The target is a DRBM domain-containing protein from Terriglobia.

Target sequence, possibly a single domain of the protein: MFRALSGFKAQCDDLSLMVVSEFDEWRVIVHGPGVLLQGSRQYGQAKAKDHALLMAKTYLEEVKGKGPQELPEPDWQPTGPEDWLVWKS

Starting antibody Fv, with heavy (H:) and light (L:) chains each numbered sequentially and target residues left unprefixed: VH: EVQLLESGPELVRLGASVKVSCKASGYTIDRYFTYWVKQSHGKSLEWIGYIHARLGVTSYNQKFKGKATLTVDKSSSTAFMHLNSLTSEDSAVYYCARIGPRPYYYTGIAYWGQGTSVTVSS VL: DIVMTQAAPSVPVTPGESVSISCRSSKSLVDSSGNNYLYWFLQRPGQSPQLLIYRASNRYSGVPDRFSGSGSGTAFTLRISKVEAEDVGVYYCMQSLNLPLTFGGGTKLDVK

The two are predicted to dock like this:
Amino acid sequence: MFRALSGFKAQCDDLSLMVVSEFDEWRVIVHGPGVLLQGSRQYGQAKAKDHALLMAKTYLEEVKGKGPQELPEPDWQPTGPEDWLVWKS
Amino acid sequence: EVQLLESGPELVRLGASVKVSCKASGYTIDRYFTYWVKQSHGKSLEWIGYIHARLGVTSYNQKFKGKATLTVDKSSSTAFMHLNSLTSEDSAVYYCARIGPRPYYYTGIAYWGQGTSVTVSS
Amino acid sequence: DIVMTQAAPSVPVTPGESVSISCRSSKSLVDSSGNNYLYWFLQRPGQSPQLLIYRASNRYSGVPDRFSGSGSGTAFTLRISKVEAEDVGVYYCMQSLNLPLTFGGGTKLDVK
Repeated sequence: MFRALSGFKAQCDDLSLMVVSEFDEWRVIVHGPGVLLQGSRQYGQAKAKDHALLMAKTYLEEVKGKGPQELPEPDWQPTGPEDWLVWKS
Repeated sequence: EVQLLESGPELVRLGASVKVSCKASGYTIDRYFTYWVKQSHGKSLEWIGYIHARLGVTSYNQKFKGKATLTVDKSSSTAFMHLNSLTSEDSAVYYCARIGPRPYYYTGIAYWGQGTSVTVSS
Repeated sequence: DIVMTQAAPSVPVTPGESVSISCRSSKSLVDSSGNNYLYWFLQRPGQSPQLLIYRASNRYSGVPDRFSGSGSGTAFTLRISKVEAEDVGVYYCMQSLNLPLTFGGGTKLDVK
């Protein structure tokens, strides 16, 4: 029996942001070319989305060495089955 | 002024563990990635990993997964690297580091600790 | 992993001369906005690494203008014009395009 995960995804620069609901907690994932970041669990969908954006901003500024980033709220979309196969494998 | 002060030299036996500290001053340690880098005697630099306590992110070079554990204690403004199951290959100088400068121009890993020498003896 | 190669392990030089240090990457370090994620460090004897050049061609604060970086994609060069005795040490390139972050093997500048 396979279980589909509930969540939302968005694009920000070259980064893919994903927030995944697990009961009362939300996992926060940011990935891109040669990078996968998993952040602290959050306790709400809005907080998880905010945390994902903060992770993306901080990564671009501190790891990529880009100037200060002001990332607008992206267009969040529901996750689909292909999103889970990539990160579950 | 941004400063990273590492703990002193360590002489440890095979199979033991060691914990290297990196005390930050001049900034809020949990709001930056802290990088850890290994330099074996006479050899190049190896990135061990980095940690960002506020984000809850820790990333490791695959080579060091299971060997190194990175943590941050916000109250003491100190980052730690724990190395377990030490072998002679773990004898090296270990650096902590941070990107600089803020606020407008992140340029690269510019702030480095002075290094902690770890010597593993049989 | 992106492999960083510095083919010359050492380069002898006389003060006042110019020298170039090469670094190659196993993959292109340029992103979609044209930035090359290539960095140069100097490690003087007994000291921590010191950042010289960020994103291939930009001098870090306080670095003399006799240091310059060039190159793009997979081939990069650090040039030191009018070398001084204090330039002695080992020069490392590093990439930050992909994790793990990786360094070149280093090039020792042997100043007479």

All structures and binding outcomes here are computed predictions, not laboratory measurements.

## Candidate 1: H:Tyr35

With valine in place of H:Tyr35 in CDR-H1, predicted binding is greatly reduced. The tyrosine hydrogen-bonds to the backbone of Glu62 in the target's helix, which valine is too short and nonpolar to do. The edited complex cannot be modelled reliably, so this explanation is tentative.

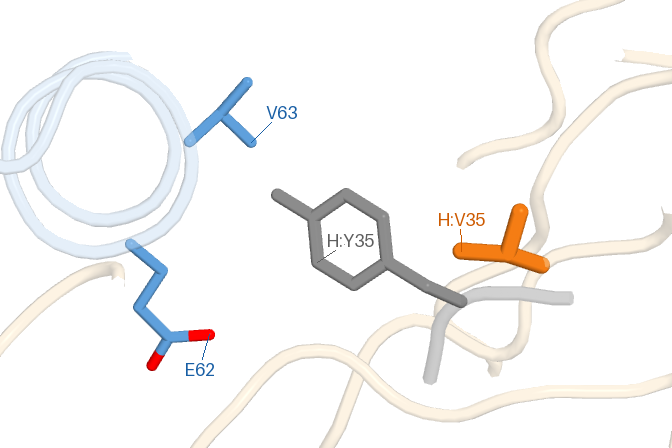
Valine in place of H:Tyr35 near Glu62 and Val63, with the old side chain gray, the new one orange and target residues blue. Dashes in these pictures mark polar contacts in a single prediction; the text goes by what most predictions agree on, which may be fewer bonds.

## Candidate 2: H:Tyr32 and H:Tyr104

Histidine in place of H:Tyr32 (CDR-H1) and aspartate in place of H:Tyr104 (CDR-H3) are together predicted to improve binding. Where H:Tyr32 only rests against Glu62, histidine hydrogen-bonds to it, a good match for a carboxylate. H:Asp104 gives up the tyrosine's contact with Pro68 and finds no stable partner. The new bond may explain the gain, though neither edit is tried alone. Both enter the parent sequence, the running best against which each candidate is compared.

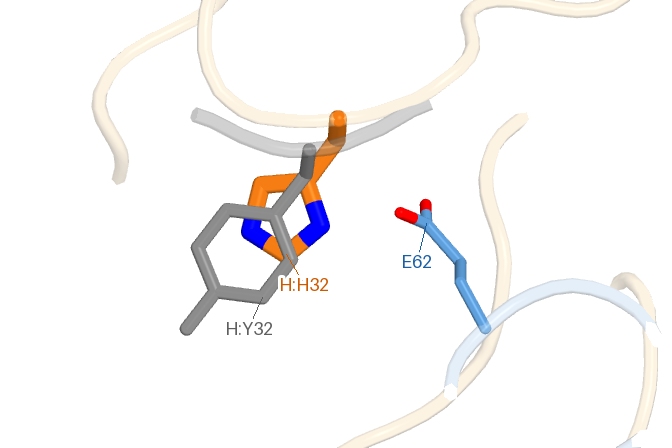
Histidine in place of H:Tyr32, beside Glu62.

## Candidate 3: H:Phe33 and H:Ile99

This candidate has glycine in place of H:Phe33 (CDR-H1) and histidine in place of H:Ile99 (CDR-H3), and it ranks worse. The phenylalanine covers Thr58, Glu62 and Val63, whereas glycine only grazes Glu62. H:His99 adds a hydrogen bond to isoleucine's contact with Glu62, and H:Tyr35 and H:Tyr50 also bond to that residue, while H:His32 stops doing so. The new polar contacts may not repay the lost aromatic surface. The parent sequence stands.

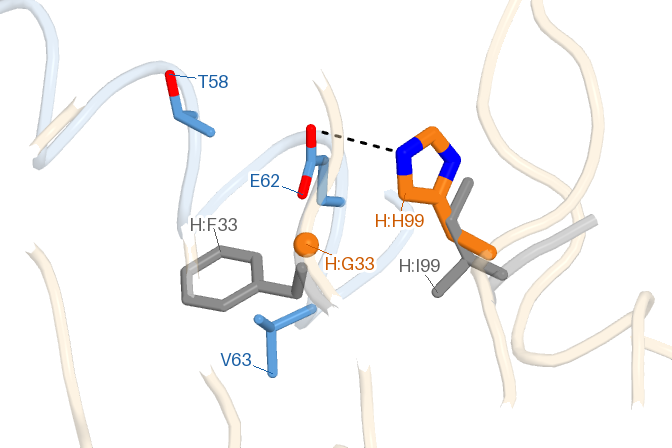
Glycine in place of H:Phe33 and histidine in place of H:Ile99, with Thr58, Glu62 and Val63.

## Candidate 4: L:Leu99

Computed binding goes down sharply with phenylalanine in place of L:Leu99 in CDR-L3. The main-chain hydrogen bond to Gly34 survives, but leucine's contact with Val35 on the target's strand is lost. The rigid ring may be too bulky for this spot, and it is not kept.

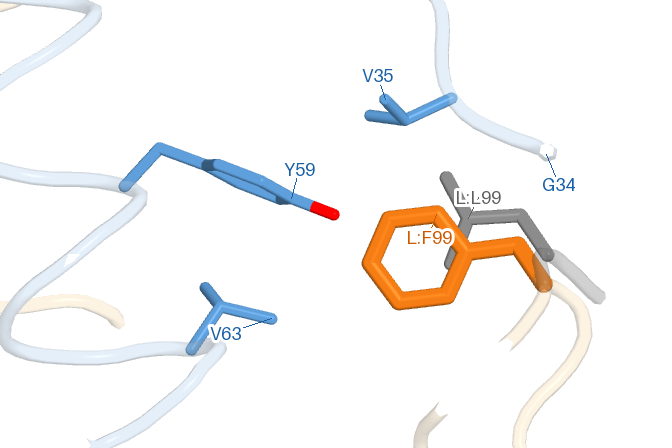
Phenylalanine in place of L:Leu99, with Gly34, Val35, Tyr59 and Val63.

## Candidate 5: H:Gly56 and H:Tyr105

With glutamate in place of H:Gly56 (CDR-H2) and aspartate in place of H:Tyr105 (CDR-H3), the design ranks far worse. In the parent sequence, the glycine skims Gln38, Gly39 and Ser40, and the tyrosine lies against Gly67 and Pro68. The candidate has no dependable placement on the target. Crowding near Ser40 or an acid close to Glu61 could be responsible, and both edits are dropped.

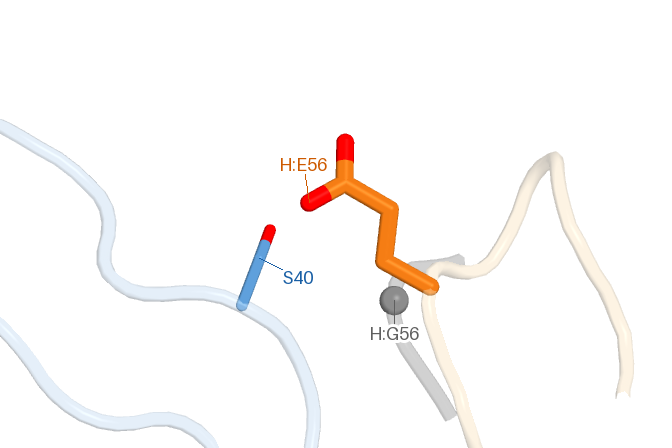
Glutamate in place of H:Gly56, near Ser40.

## Candidate 6: L:Ser96

Predicted binding is improved by asparagine in place of L:Ser96 in CDR-L3. Serine makes only glancing contact with Val63 and Lys64. The longer amide hydrogen-bonds to the backbone of Val63, while its own main chain bonds to Lys64. This probably works because the end of a helix exposes backbone carbonyls that lack partners. L:Asn96 joins the parent sequence.

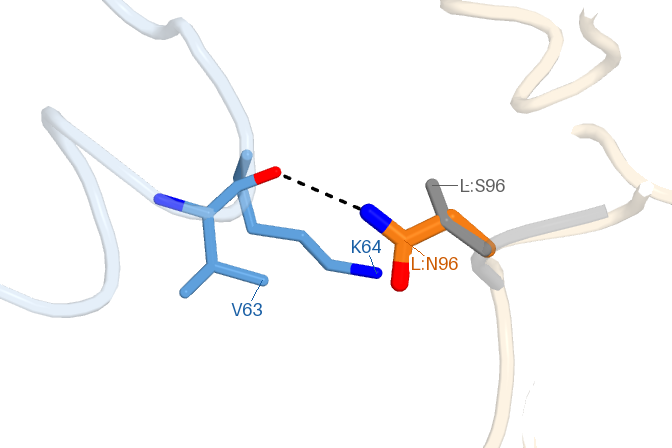
Asparagine in place of L:Ser96, with Val63 and Lys64.

## Candidate 7: H:Leu55

Glycine in place of H:Leu55 in CDR-H2 is predicted to impair binding severely. Leucine nestles against Leu54, Met55 and Thr58 on the helix while its backbone hydrogen-bonds to Ser40 and His51. Glycine removes that hydrophobic anchor and may loosen the loop, although the resulting model is too uncertain to show this. Leucine stays.

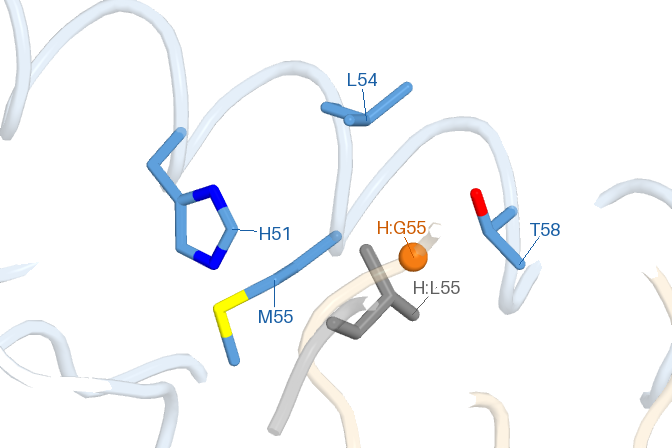
Glycine in place of H:Leu55, with His51, Leu54, Met55 and Thr58.

## Candidate 8: H:Leu55 and L:Ser32

Combining phenylalanine in place of H:Leu55 with phenylalanine in place of L:Ser32 (CDR-L1) sends computed binding far down. One ring must fit leucine's seat on the helix, and the other cannot reproduce serine's hydrogen bond to Asp14. No trustworthy complex emerges and either edit could be the cause, so neither is retained.

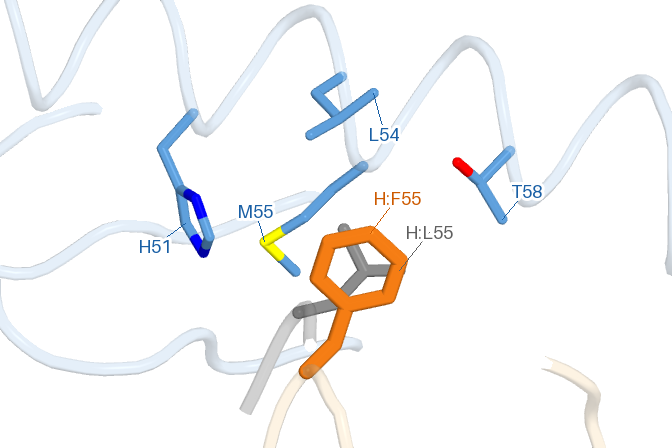
Phenylalanine in place of H:Leu55, with His51, Leu54, Met55 and Thr58.

## Candidate 9: H:Leu55

With valine in place of H:Leu55, the candidate ranks much worse. Valine still meets Leu54 and Met55 but misses Thr58, and part of the backbone bonding to Ser40 disappears, as does the bond from L:Ser32 to Asp14. Hydrophobicity alone seems insufficient here, with leucine's reach and shape also mattering. The parent sequence is unchanged.

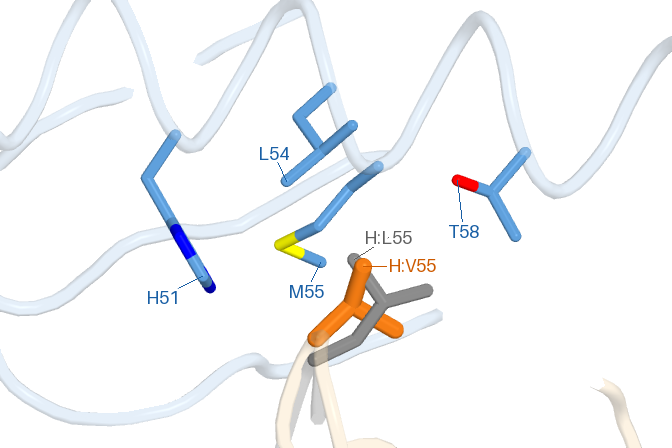
Valine in place of H:Leu55, with His51, Leu54, Met55 and Thr58.

## Candidate 10: H:Ile99

Valine in place of H:Ile99 is predicted to improve binding. Isoleucine presses against Glu62, whereas the shorter valine hardly reaches it. The contacts do not explain the gain, though less crowding around the glutamate is one possibility. H:Val99 is carried forward.

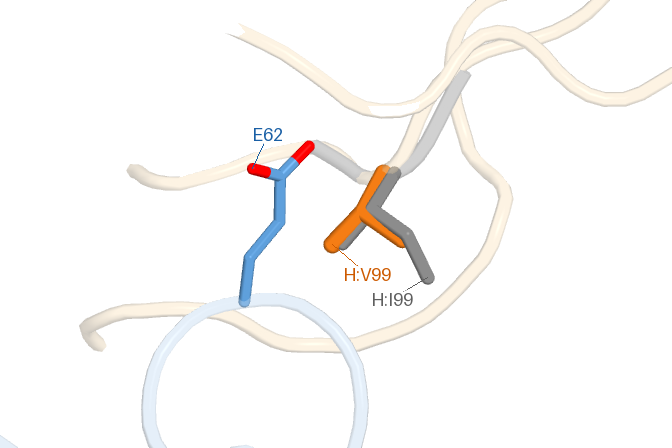
Valine in place of H:Ile99, near Glu62.

## Candidate 11: L:Leu99

Predicted binding is essentially unchanged with glutamate in place of L:Leu99. The backbone bond to Gly34 persists and the Val35 contact goes, while H:Phe33 picks up Thr58 and H:Tyr50 picks up Leu37. Since phenylalanine loses the same Val35 contact and fares far worse, its bulk looks the likelier problem. Leucine remains in the parent sequence.

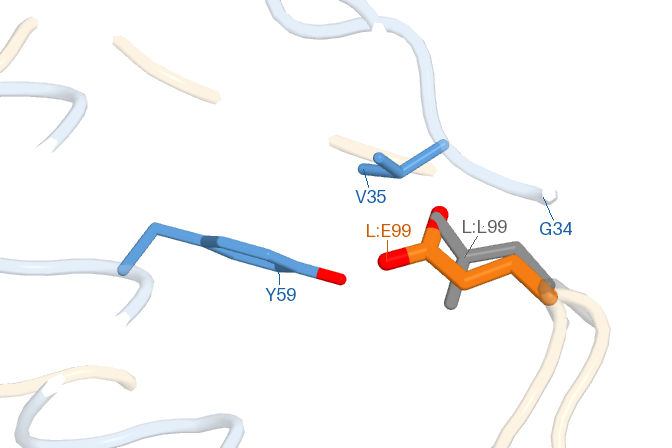
Glutamate in place of L:Leu99, with Gly34, Val35 and Tyr59.

## Candidate 12: L:Tyr37

Isoleucine in place of L:Tyr37 in CDR-L1 lowers computed binding steeply. Tyrosine lies along Lys64 and hydrogen-bonds to its backbone, while isoleucine, shorter and without a hydroxyl, only brushes it. H:His52 also leaves Thr58. New contacts from H:Tyr50 to Val63 and H:Val99 to Glu62 apparently cannot compensate, and the edit is dropped.

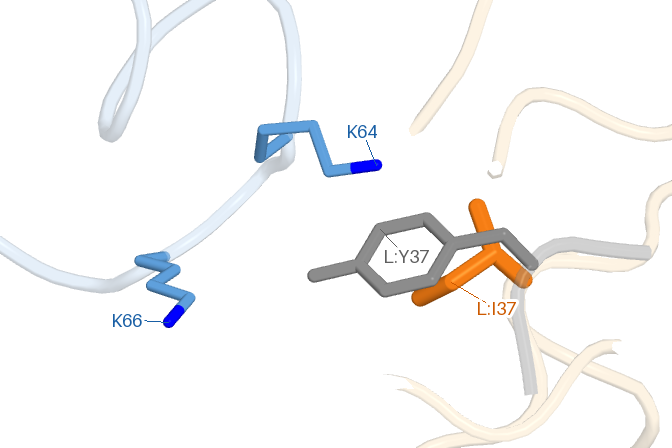
Isoleucine in place of L:Tyr37, with Lys64 and Lys66.

## Candidate 13: H:Val57

The design ranks far worse with tyrosine in place of H:Val57 in CDR-H2. Valine touches Leu37 on the strand, and tyrosine extends this to Gln38, Gly39 and Met55. However, H:Leu55 loses part of its backbone bonding to Ser40, suggesting that the ring gains surface by disturbing the neighboring anchor. Valine is retained.

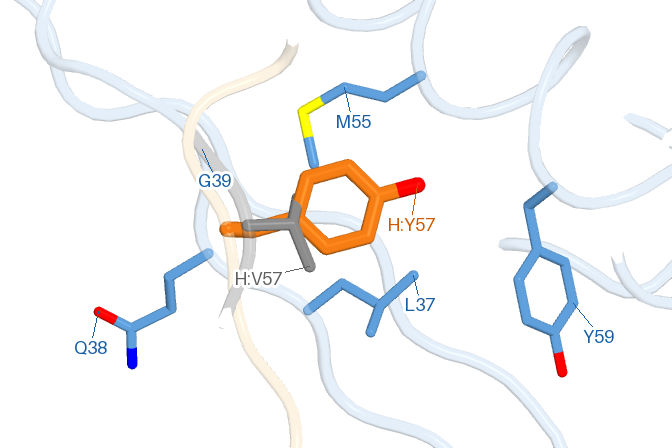
Tyrosine in place of H:Val57, with Leu37, Gln38, Gly39, Met55 and Tyr59.

## Candidate 14: H:Tyr105

Leucine in place of H:Tyr105 leaves predicted binding about the same. The tyrosine now hydrogen-bonds to Glu61 and rests against Glu61, Gly67 and Pro68, whereas leucine merely skims Gly65 and Gly67. Those tyrosine contacts therefore seem to contribute little on balance. The parent sequence stays as it is.

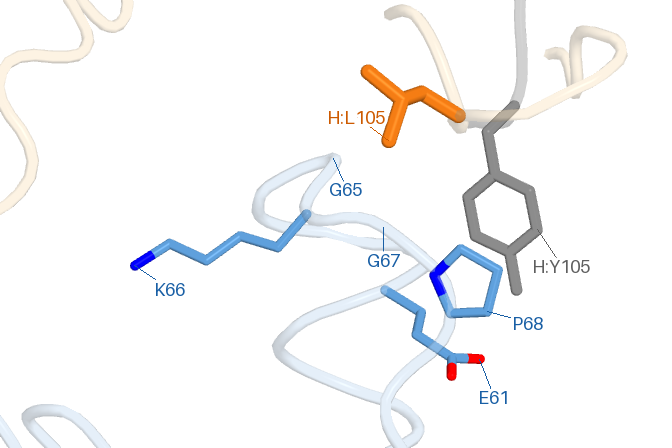
Leucine in place of H:Tyr105, with Glu61 and the Gly65 to Pro68 loop.

## Candidate 15: H:Tyr106 and L:Leu99

Tryptophan in place of H:Tyr106 (CDR-H3), paired with phenylalanine in place of L:Leu99, is predicted to impair binding greatly. Tyrosine sits against Glu61 and Glu62, but tryptophan shifts to Gly65, Lys66 and Gly67. L:Phe99 again misses Val35, and L:Tyr37 loses its bond to Lys64. Phenylalanine alone ranks far worse in an earlier parent sequence, so tryptophan's share is unclear. Neither edit is kept.

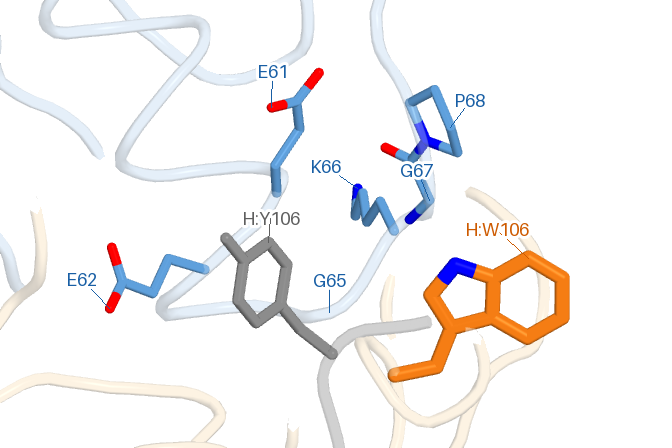
Tryptophan in place of H:Tyr106, with Glu61, Glu62 and the Gly65 to Pro68 loop.

## Candidate 16: L:Tyr37

With phenylalanine in place of L:Tyr37, predicted binding is sharply reduced. The ring leaves Lys64 for Pro33, and contacts from H:His52 to Thr58, L:Ser32 to Asp14 and L:Arg55 to Gly65 vanish. Together with the isoleucine result, this suggests that the hydroxyl's bond to the Lys64 backbone helps position the antibody. Tyrosine stays.

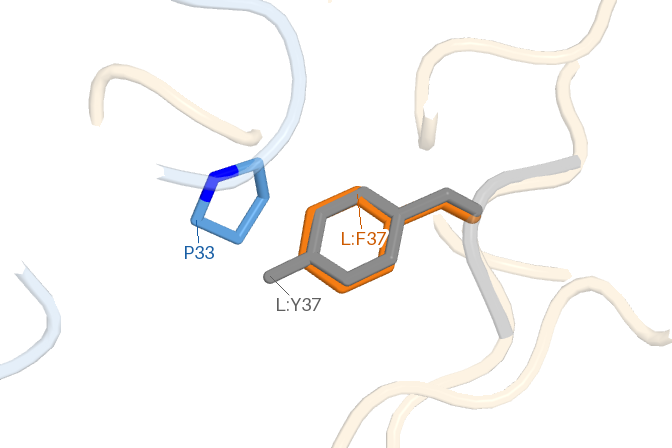
Phenylalanine in place of L:Tyr37 near Pro33, with the old binder superimposed on the new pose.

## Candidate 17: H:Tyr50 and H:Tyr105

Computed binding goes down with threonine in place of H:Tyr50 (CDR-H2) and lysine in place of H:Tyr105. Threonine loses tyrosine's light touch on Leu37 and Tyr59. Lysine forms no salt bridge with Glu61 and only grazes Gly65 and Lys66, while L:Tyr37 loses its bond to Lys64. Leucine's tolerance at H:105 hints that the cost lies in the added charge or the H:50 edit. Both edits are set aside.

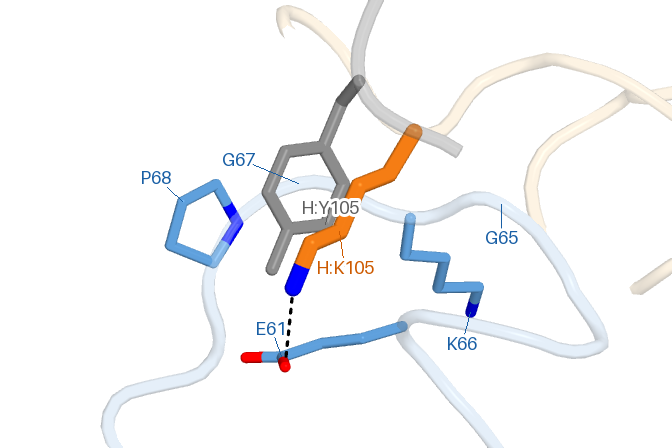
Lysine in place of H:Tyr105, with Glu61 and the Gly65 to Pro68 loop.

## What the predictions favor

The best design is candidate 10, which carries H:His32, H:Val99, H:Asp104 and L:Asn96. It ranks far better than the starting antibody, and its interface is modelled with confidence.

Its sequence: VH: EVQLLESGPELVRLGASVKVSCKASGYTIDRHFTYWVKQSHGKSLEWIGYIHARLGVTSYNQKFKGKATLTVDKSSSTAFMHLNSLTSEDSAVYYCARVGPRPDYYTGIAYWGQGTSVTVSS VL: DIVMTQAAPSVPVTPGESVSISCRSSKSLVDSSGNNYLYWFLQRPGQSPQLLIYRASNRYSGVPDRFSGSGSGTAFTLRISKVEAEDVGVYYCMQNLNLPLTFGGGTKLDVK

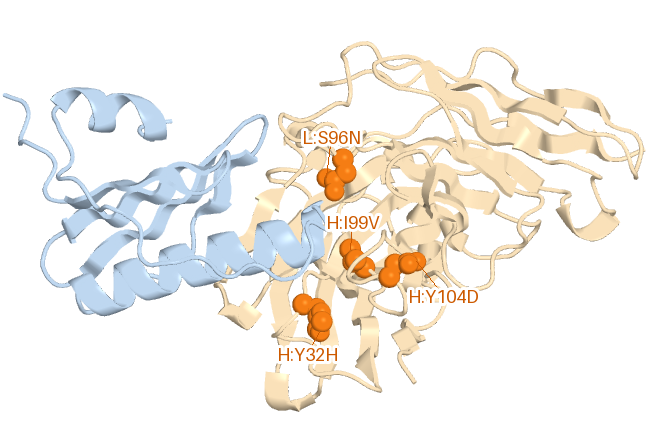
The final complex, with the target pale blue, the binder pale orange and side chains that differ from the start as orange spheres.

The predictions favor a binder that holds the target's helix in two places. At Leu54, Met55 and Thr58, they favor leucine at H:55, with its backbone bonded to Ser40 and His51 and a compact valine beside it at H:57. At the helix end, they favor side chains that hydrogen-bond to the backbone of Val63 and Lys64, namely L:Asn96 and L:Tyr37.

Around Glu62, the preferred arrangement includes H:Val99 and H:Tyr35, although that tyrosine's hydrogen bond is absent from the final model. H:His32, H:Phe33 and H:Tyr106 also contact Glu62, but their support comes only from paired edits. L:Asp31 forms a salt bridge with Lys66 that no edit probes.

There is some latitude at H:105, which tolerates leucine, and at L:99, which tolerates glutamate. The predictions argue against shortening H:Leu55 or H:Tyr35, removing the hydroxyl of L:Tyr37, or placing aromatic rings at H:57 or L:99, even where a ring touches more of the target.